# Shaping a minibinder against a phospholipase D family protein

The target is a phospholipase D family protein from Enterobacterales.

Target sequence: MMNRRVLYTRLRAALVLYTCSAGMVSANAATQPAPLDPGARVQVGFSPAGTAQQTVLDAIASARQEVLVAAFNFTSRPVAKALLDAKKRGVEVRVVADKKANSNYTAVTYLANQGVAVALNDNYKYMHQKFLVVDGQSVETGSFNYSAGAAKSSNAENVIWLINVPSVAAQYRQEFVRLWQESTPLSPRY

Starting binder sequence: DDDDEEFLEPFYRLLKEGLREAGMKDADKVDFKNVDSDAFLSQFPGAPDSFLQFLRDFLDEEQER

Folding the sequences together gives this model.
Amino acid sequence: MMNRRVLYTRLRAALVLYTCSAGMVSANAATQPAPLDPGARVQVGFSPAGTAQQTVLDAIASARQEVLVAAFNFTSRPVAKALLDAKKRGVEVRVVADKKANSNYTAVTYLANQGVAVALNDNYKYMHQKFLVVDGQSVETGSFNYSAGAAKSSNAENVIWLINVPSVAAQYRQEFVRLWQESTPLSPRY
Amino acid sequence: DDDDEEFLEPFYRLLKEGLREAGMKDADKVDFKNVDSDAFLSQFPGAPDSFLQFLRDFLDEEQER
């Protein structure tokens, strides 16, 4: 008969096997360095060399399920096209952009008119973030506003794309959701 | 090619609506390929900076092709 003694022995053994796990979970707060996910890869890009824009476009082209975009200015025709091409593939695309940096009749208006879910954030002096979360598995971030000025001008820009990093992507997705929930949807203009 | 035209038509429409809101009556007649970008943009000093930046980016790309 499995009674308190057998149950006690099993609980003791399980506790010993997992005590490090419990302690490590408590010590692995988000503010501490952690190893990258196994099999992580990275691509970097720079402006004016043209590799920053190429890295952004590569990240969007890789999408199969979802692209989440946080943007300050969004004026780039190539990035807007890449997001629409993803939508045509059946990828869910959402964009949060700074309201003051993106007036009517700009690329964010274009995207909303094409059926992309867009929200505008007016809760900060600058909603100044610039990142992609792709498929809950990868993150692109850096200095690159999604603009031609960031791609080709005299601007010096940097981009990093972390690939196969679900633990990092989850944190960025959480930040995107926070921004999205406090933002106002942009209605299509026909 | 054909994909570019389908992609670009809603951009042209949106830019022309923005130019009308900025006060331009003949927006349909703009030759985006051949305007002097600096002189053209200076005609709209009251337009939002983000629209002017969007328009500049578009003109630069249009005049390179």
């Amino acid at each position: 008969m499995m009674n308190r003694r057998v149950l006690y022995t099993r609980l003791r053994a399980a506790l010993v096997l997992y005590t490090c796990s419990a302690g490590m979970v408590s010590a692995n707060a988000a503010t501490q360095p952690a190893p990258l996910d196994p099999g992580a890869r990275v691509q970097v890009g720079f402006s004016p060399a043209g590799t920053a824009q190429q890295t952004v476009l590569d990240a969007i082209a890789s999408a199969r399920q979802e692209v989440l975009v946080a943007a300050f200015n969004f004026t780039s025709r190539p990035v807007a096209k890449a997001l629409l091409d993803a939508k045509k593939r059946g990828v869910e695309v959402r964009v949060v952009a700074d309201k003051k940096a993106n007036s009517n009749y700009t690329a964010v208006t274009y995207l909303a008119n094409q059926g992309v879910a867009v929200a505008l954030n007016d809760n900060y002096k600058y909603m100044h973030q610039k990142f992609l979360v792709v498929d809950g598995q990868s993150v692109e971030t850096g200095s690159f506003n999604y603009s031609a000025g960031a791609a080709k001008s005299s601007n010096a820009e940097n981009v990093i794309w972390l690939i196969n990093v679900p633990s990092v992507a989850a944190q960025y997705r959480q930040e995107f959701v926070r921004l999205w929930q406090e933002s106002t949807p942009l209605s299509p203009r026909y | 090619d054909d994909d570019d035209e389908e992609f670009l038509e809603p951009f042209y429409r949106l830019l022309k609506e923005g130019l009308r809101e900025a006060g331009m009556k003949d927006a349909d007649k703009v030759d985006f390929k051949n305007v002097d970008s600096d002189a053209f943009l200076s005609q709209f000093p009251g337009a939002p900076d983000s629209f002017l930046q969007f328009l500049r980016d578009f003109l630069d790309e249009e005049q390179e092709r």

All structures and outcomes here are computed predictions, untested by experiment.

## The first helix and target Tyr105

What happens when binder Tyr12 goes to Lys and Leu14 to Phe? Tyr12 has no consistent partner, while Leu14 rests against target Tyr105, Thr106, Thr109 and Tyr110.

Result: Predicted binding is unchanged, and the starting design remains the current lead. Lys12 finds no partner, and Phe14 keeps all but Thr106, so extra bulk seems to add little.

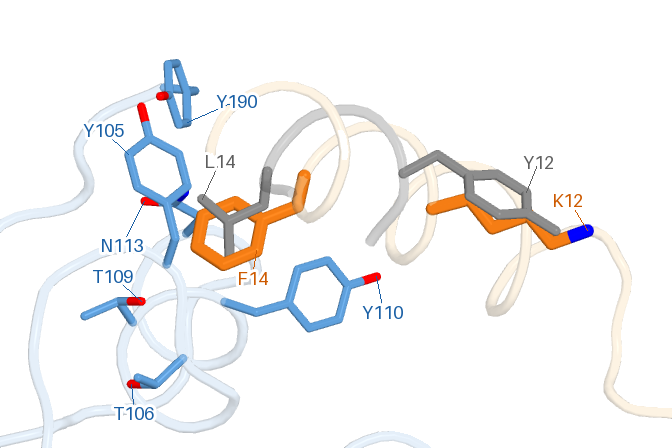
Leu14 to Phe and Tyr12 to Lys near target Tyr105 and Tyr110, with old side chains gray, new ones orange and target residues blue. Here and below, any dashes link polar atoms that lie close in one sampled model; the discussion ignores those that don't recur across predictions.

What about Glu21 to Gln? This binder glutamate touches and hydrogen-bonds to target Tyr105.

Result: The mutation is predicted to be tolerated but is not kept. Gln21 touches Tyr105 without the hydrogen bond, suggesting that bond is dispensable.

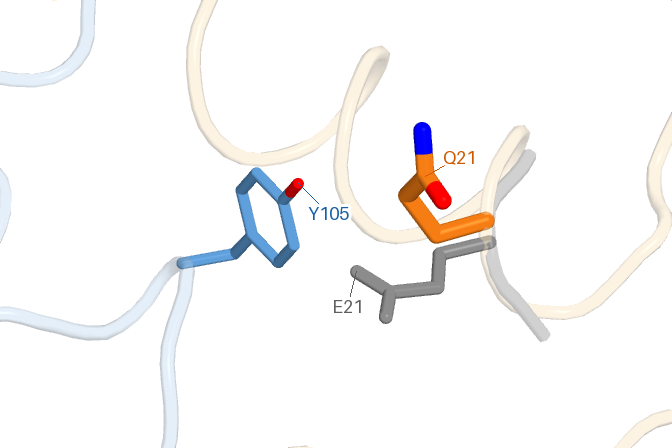
Glu21 to Gln beside target Tyr105.

## The third helix, from target Lys152 to Thr75

Does Asp60 to Met matter? The aspartate, on the binder's third helix, makes no lasting target contact.

Result: The variant outperforms in silico and becomes the current lead. Met60 lies against target Lys152, which also gains a salt bridge to binder Glu61. Methionine's long, nonpolar side chain probably suits the lysine's hydrocarbon stem.

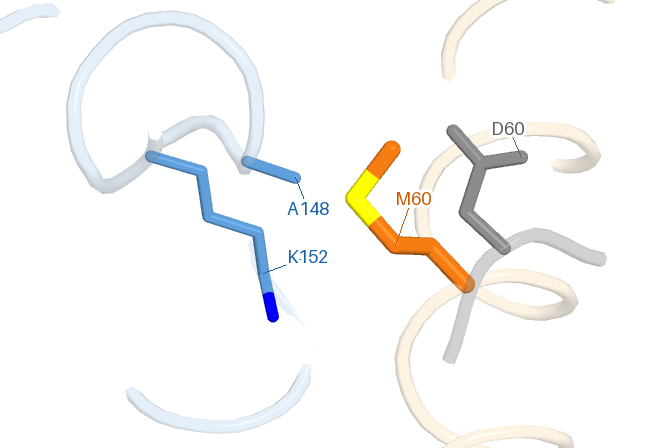
Asp60 to Met near target Ala148 and Lys152.

How do Phe11 to Met and Phe54 to Leu fare together? Phe11, on the first helix, meets target Tyr110, and Phe54 nestles among target Thr75, Tyr105, Thr106 and Ala107.

Result: The predicted loss is large, and both are dropped. No reliable bound arrangement emerges. The flat rings may fill space that their replacements cannot, though either mutation could be responsible.

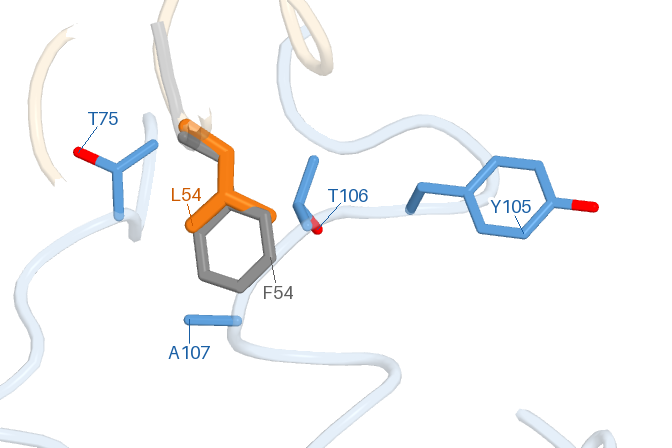
Phe54 to Leu among target Thr75, Tyr105, Thr106 and Ala107.

What follows from Phe11 to Ala with Asp57 to Pro? Phe11 touches target Tyr110, while Asp57 hydrogen-bonds to target Thr75 and the Ala148 backbone.

Result: Predicted binding is sharply reduced, so the current lead stands. The binder cannot be placed with confidence. Alanine removes a ring, while proline lacks aspartate's bonding groups and tends to break helices, all plausible causes.

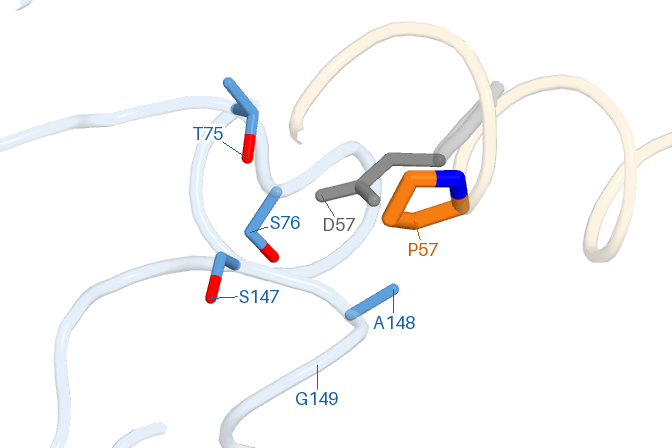
Asp57 to Pro, overlaid on the earlier design's pose, near target Thr75 and Ala148.

## Both helices, around target Tyr110 and Arg77

What do Leu14 to His, Glu21 to Ala and Gln53 to Leu do together? In the current lead, Leu14 contacts target Tyr105, Thr109, Tyr110 and Tyr190, Glu21 contacts target Tyr105, and Gln53 contacts target Thr75.

Result: The modelled interaction gets stronger, and all three carry forward. His14 keeps most of leucine's packing and hydrogen-bonds to target Thr109 and the Thr106 and Tyr110 backbones. Ala21 still touches Tyr105, and Leu53 adds target Asn73. A ring that both packs and bonds likely suits this partly polar patch, but the credit cannot be divided.

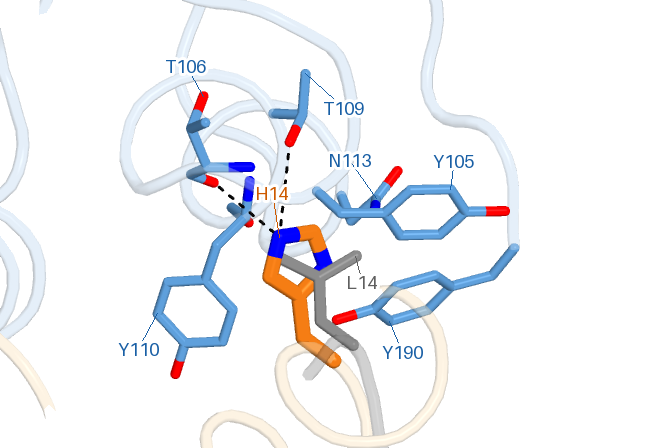
Leu14 to His among target Tyr105, Thr106, Thr109 and Tyr110.

How does Phe7 to Val play out? This ring, early in the first helix, spans target Arg77, Lys81, Leu84 and Tyr110.

Result: The variant underperforms in silico and is set aside. Val7 retains a backbone hydrogen bond to Tyr110 but nestles only against Lys81 and Leu84, apparently too short to cover the patch.

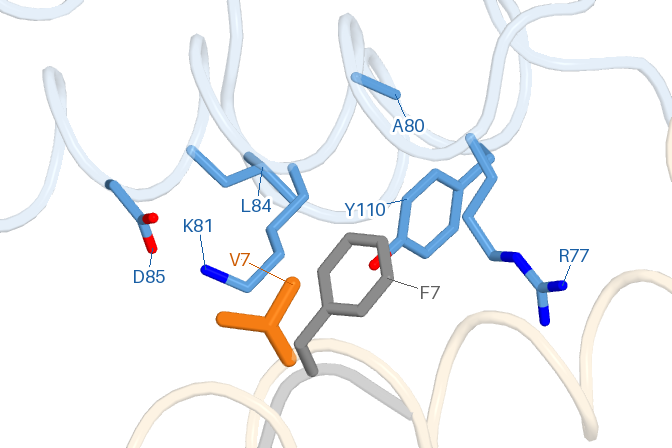
Phe7 to Val near target Arg77, Lys81, Leu84 and Tyr110.

What if the third helix takes Phe51 to Tyr, Asp57 to Arg and Glu62 to Ala? Phe51 touches target Tyr105 and bonds through its backbone to target Ser103. Asp57 hydrogen-bonds to target Thr75 and Ala148, and Glu62 forms a salt bridge with target Arg77.

Result: The combination is predicted to be severely damaging and is discarded. It yields no dependable complex, perhaps because both acids lose their polar contacts, although Tyr51 may contribute.

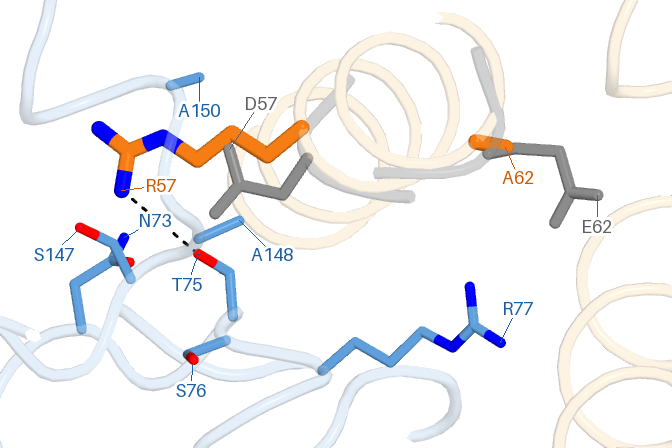
Asp57 to Arg and Glu62 to Ala near target Thr75, Arg77 and Ala148.

Where do Tyr12 to Arg and Glu64 to Ser take the design? Tyr12 grazes target Arg77, and Glu64, in the binder's tail, forms a salt bridge with target Lys152.

Result: A predicted gain makes this the current lead. Arg12 sits near the similarly charged Arg77, and Ser64 only brushes Lys152, which hardly explains it. Contacts gained between binder Leu8 and target Arg77, and between binder His14 and target Tyr190, may help.

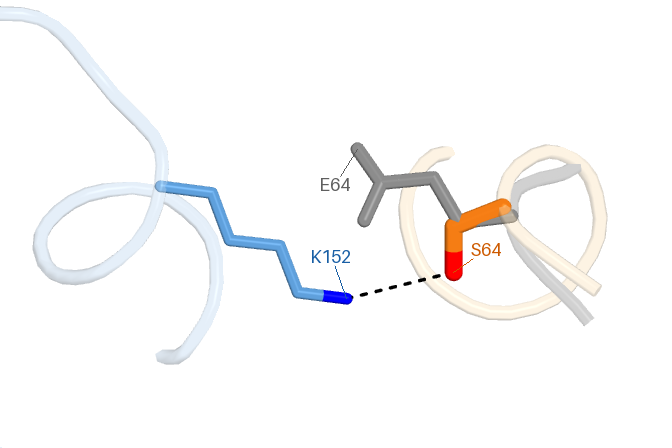
Glu64 to Ser beside target Lys152.

How about Phe11 to Val, Phe51 to Asn and Met60 to Tyr? On the target, Phe11 leans on Arg77 and Tyr110, Phe51 on Tyr105, and Met60 on Lys152.

Result: The modelled interaction gets much weaker, and none is kept. The binder's placement becomes uncertain. Losing two aromatic contacts is a plausible cause, but Tyr60 cannot be ruled out.

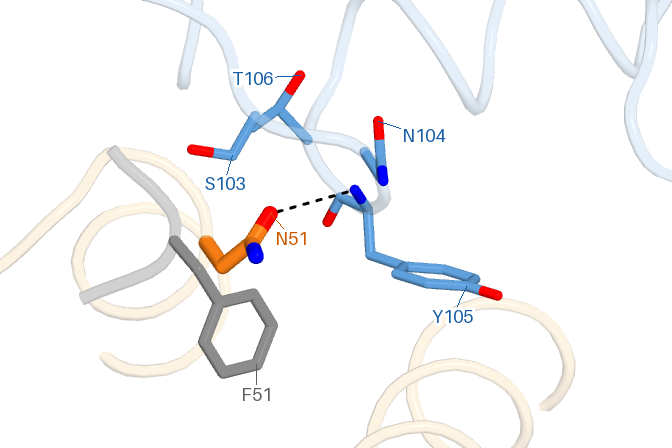
Phe51 to Asn near target Ser103 and Tyr105.

## Along the first helix and at the tail

What does His14 to Arg do alone? The histidine lies against target Tyr105, Tyr110 and Tyr190, with hydrogen bonds to Thr109 and the nearby backbone.

Result: Predicted binding falls steeply, so His14 stays. No convincing complex forms, possibly because long, charged arginine cannot fit where the compact ring does.

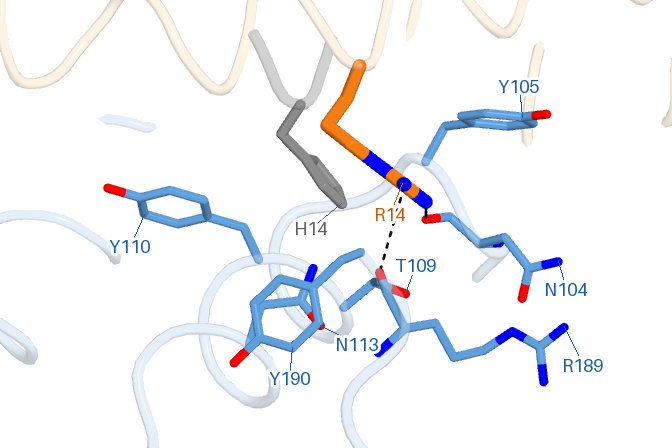
His14 to Arg near target Tyr105, Tyr110 and Arg189.

And Leu8 to Arg? This binder leucine rests against target Arg77.

Result: The variant underperforms badly in silico and is dropped. Arg8 holds no stable target contact, so lost packing and repulsion from Arg77 may both be involved.

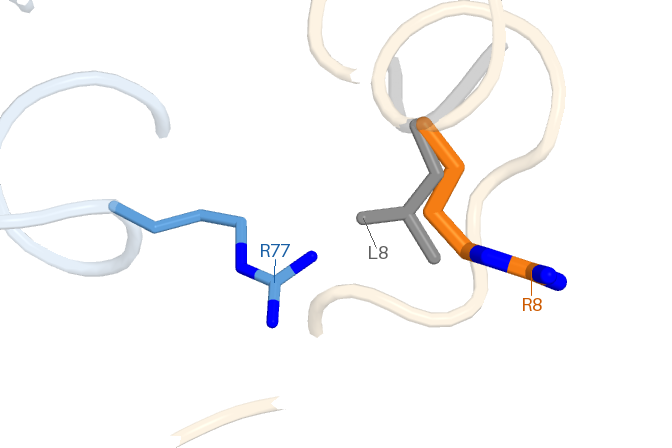
Leu8 to Arg beside target Arg77.

How does His14 to Gln compare? Histidine's hydrogen bonds run to target Thr109 and the Thr106 and Tyr110 backbones.

Result: A large predicted loss leaves the current lead in place. Gln14 still touches target Tyr105, Thr109 and Tyr110 but bonds to target Asn113 instead. Histidine's shape and bonding geometry seem to matter more than polarity alone.

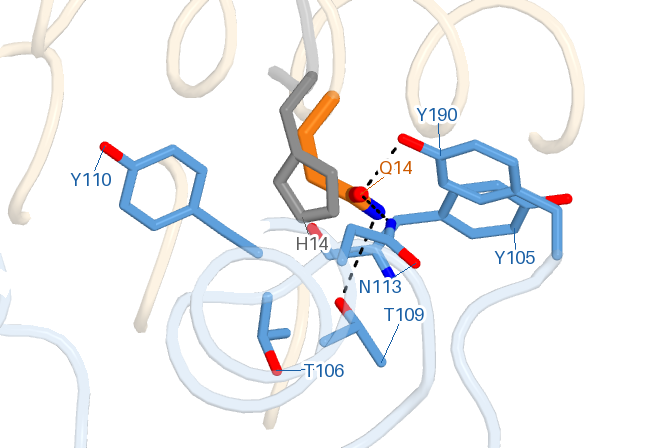
His14 to Gln near target Thr109, Tyr110 and Asn113.

What comes of Leu15 to Val? This binder residue has no regular contact with the target.

Result: The mutation is predicted to be advantageous and is retained. Val15 has no regular contact either, so the interface offers no explanation.

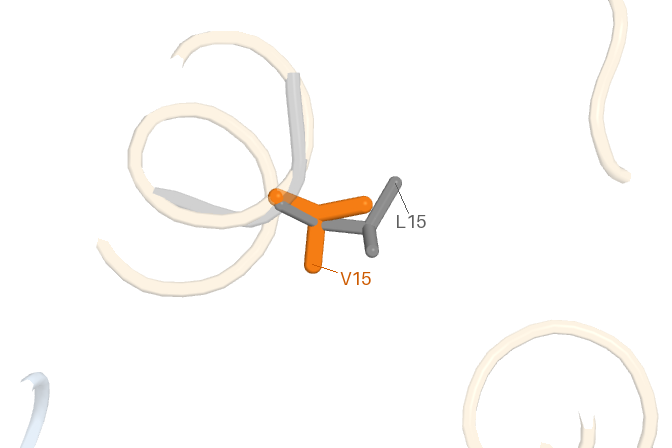
Leu15 to Val, with no target residue close enough to draw.

What is the effect of Pro10 to Ser with Arg65 to Pro? Pro10 touches target Tyr110, while Arg65, at the binder's tip, has no settled partner.

Result: Predicted binding is improved, and both are kept. Ser10 hydrogen-bonds to target Tyr110 and Gln114, while Pro65 stays unengaged. Binder Asp4 and Ser64 gain polar contacts with target Lys81 and Lys152 respectively, though binder Glu6 loses its salt bridge to target Lys88. The new bonds may explain the gain, but neither mutation is tested alone.

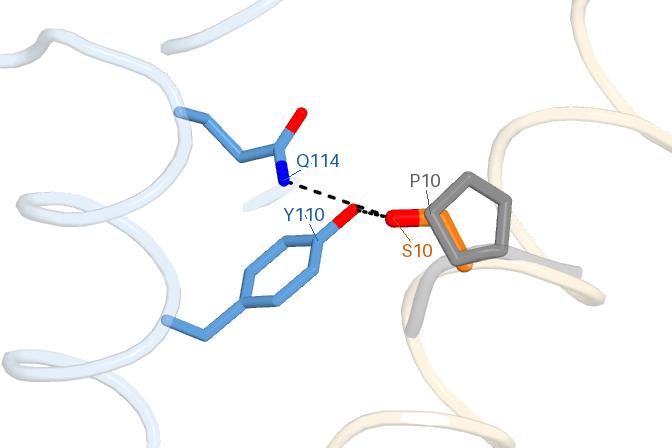
Pro10 to Ser beside target Tyr110 and Gln114.

## The whole interface

This last variant is the best overall, far outperforming the starting design in silico.

Final sequence: DDDDEEFLESFRRHVKEGLRAAGMKDADKVDFKNVDSDAFLSQFPGAPDSFLLFLRDFLMEEQSP

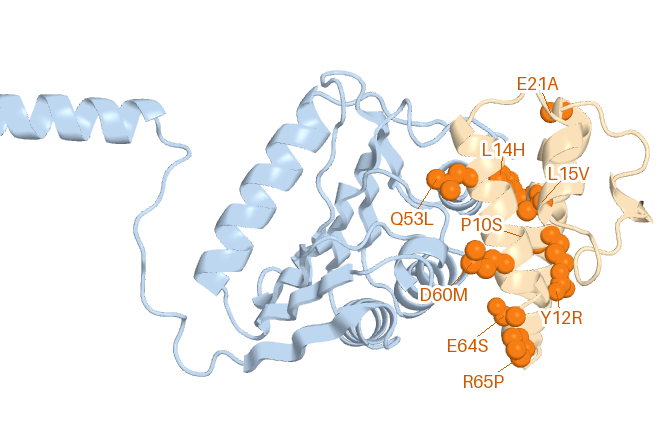
The final complex, with the target pale blue, the binder pale orange and side chains that differ from the start as orange spheres.

The predictions favor a first helix with a large ring at binder position 7 and a nonpolar residue at 8, both near target Arg77, plus histidine at 14 beside target Thr109. They also favor keeping the binder's aromatic Phe11, Phe51 and Phe54 against the target's tyrosines, and its acidic Asp57 and Glu62 facing target Thr75 and Arg77, although that evidence comes from combined mutations.

At the edges, the models prefer binder Met60 against target Lys152 and, for unclear reasons, binder Val15. Its hydrogen-bonding Ser10 and nonpolar Leu53 belong to favorable combinations, while position 21 seems to need no charge. The predictions argue against shrinking the interface rings, putting arginine at 8, or replacing His14 with arginine or glutamine.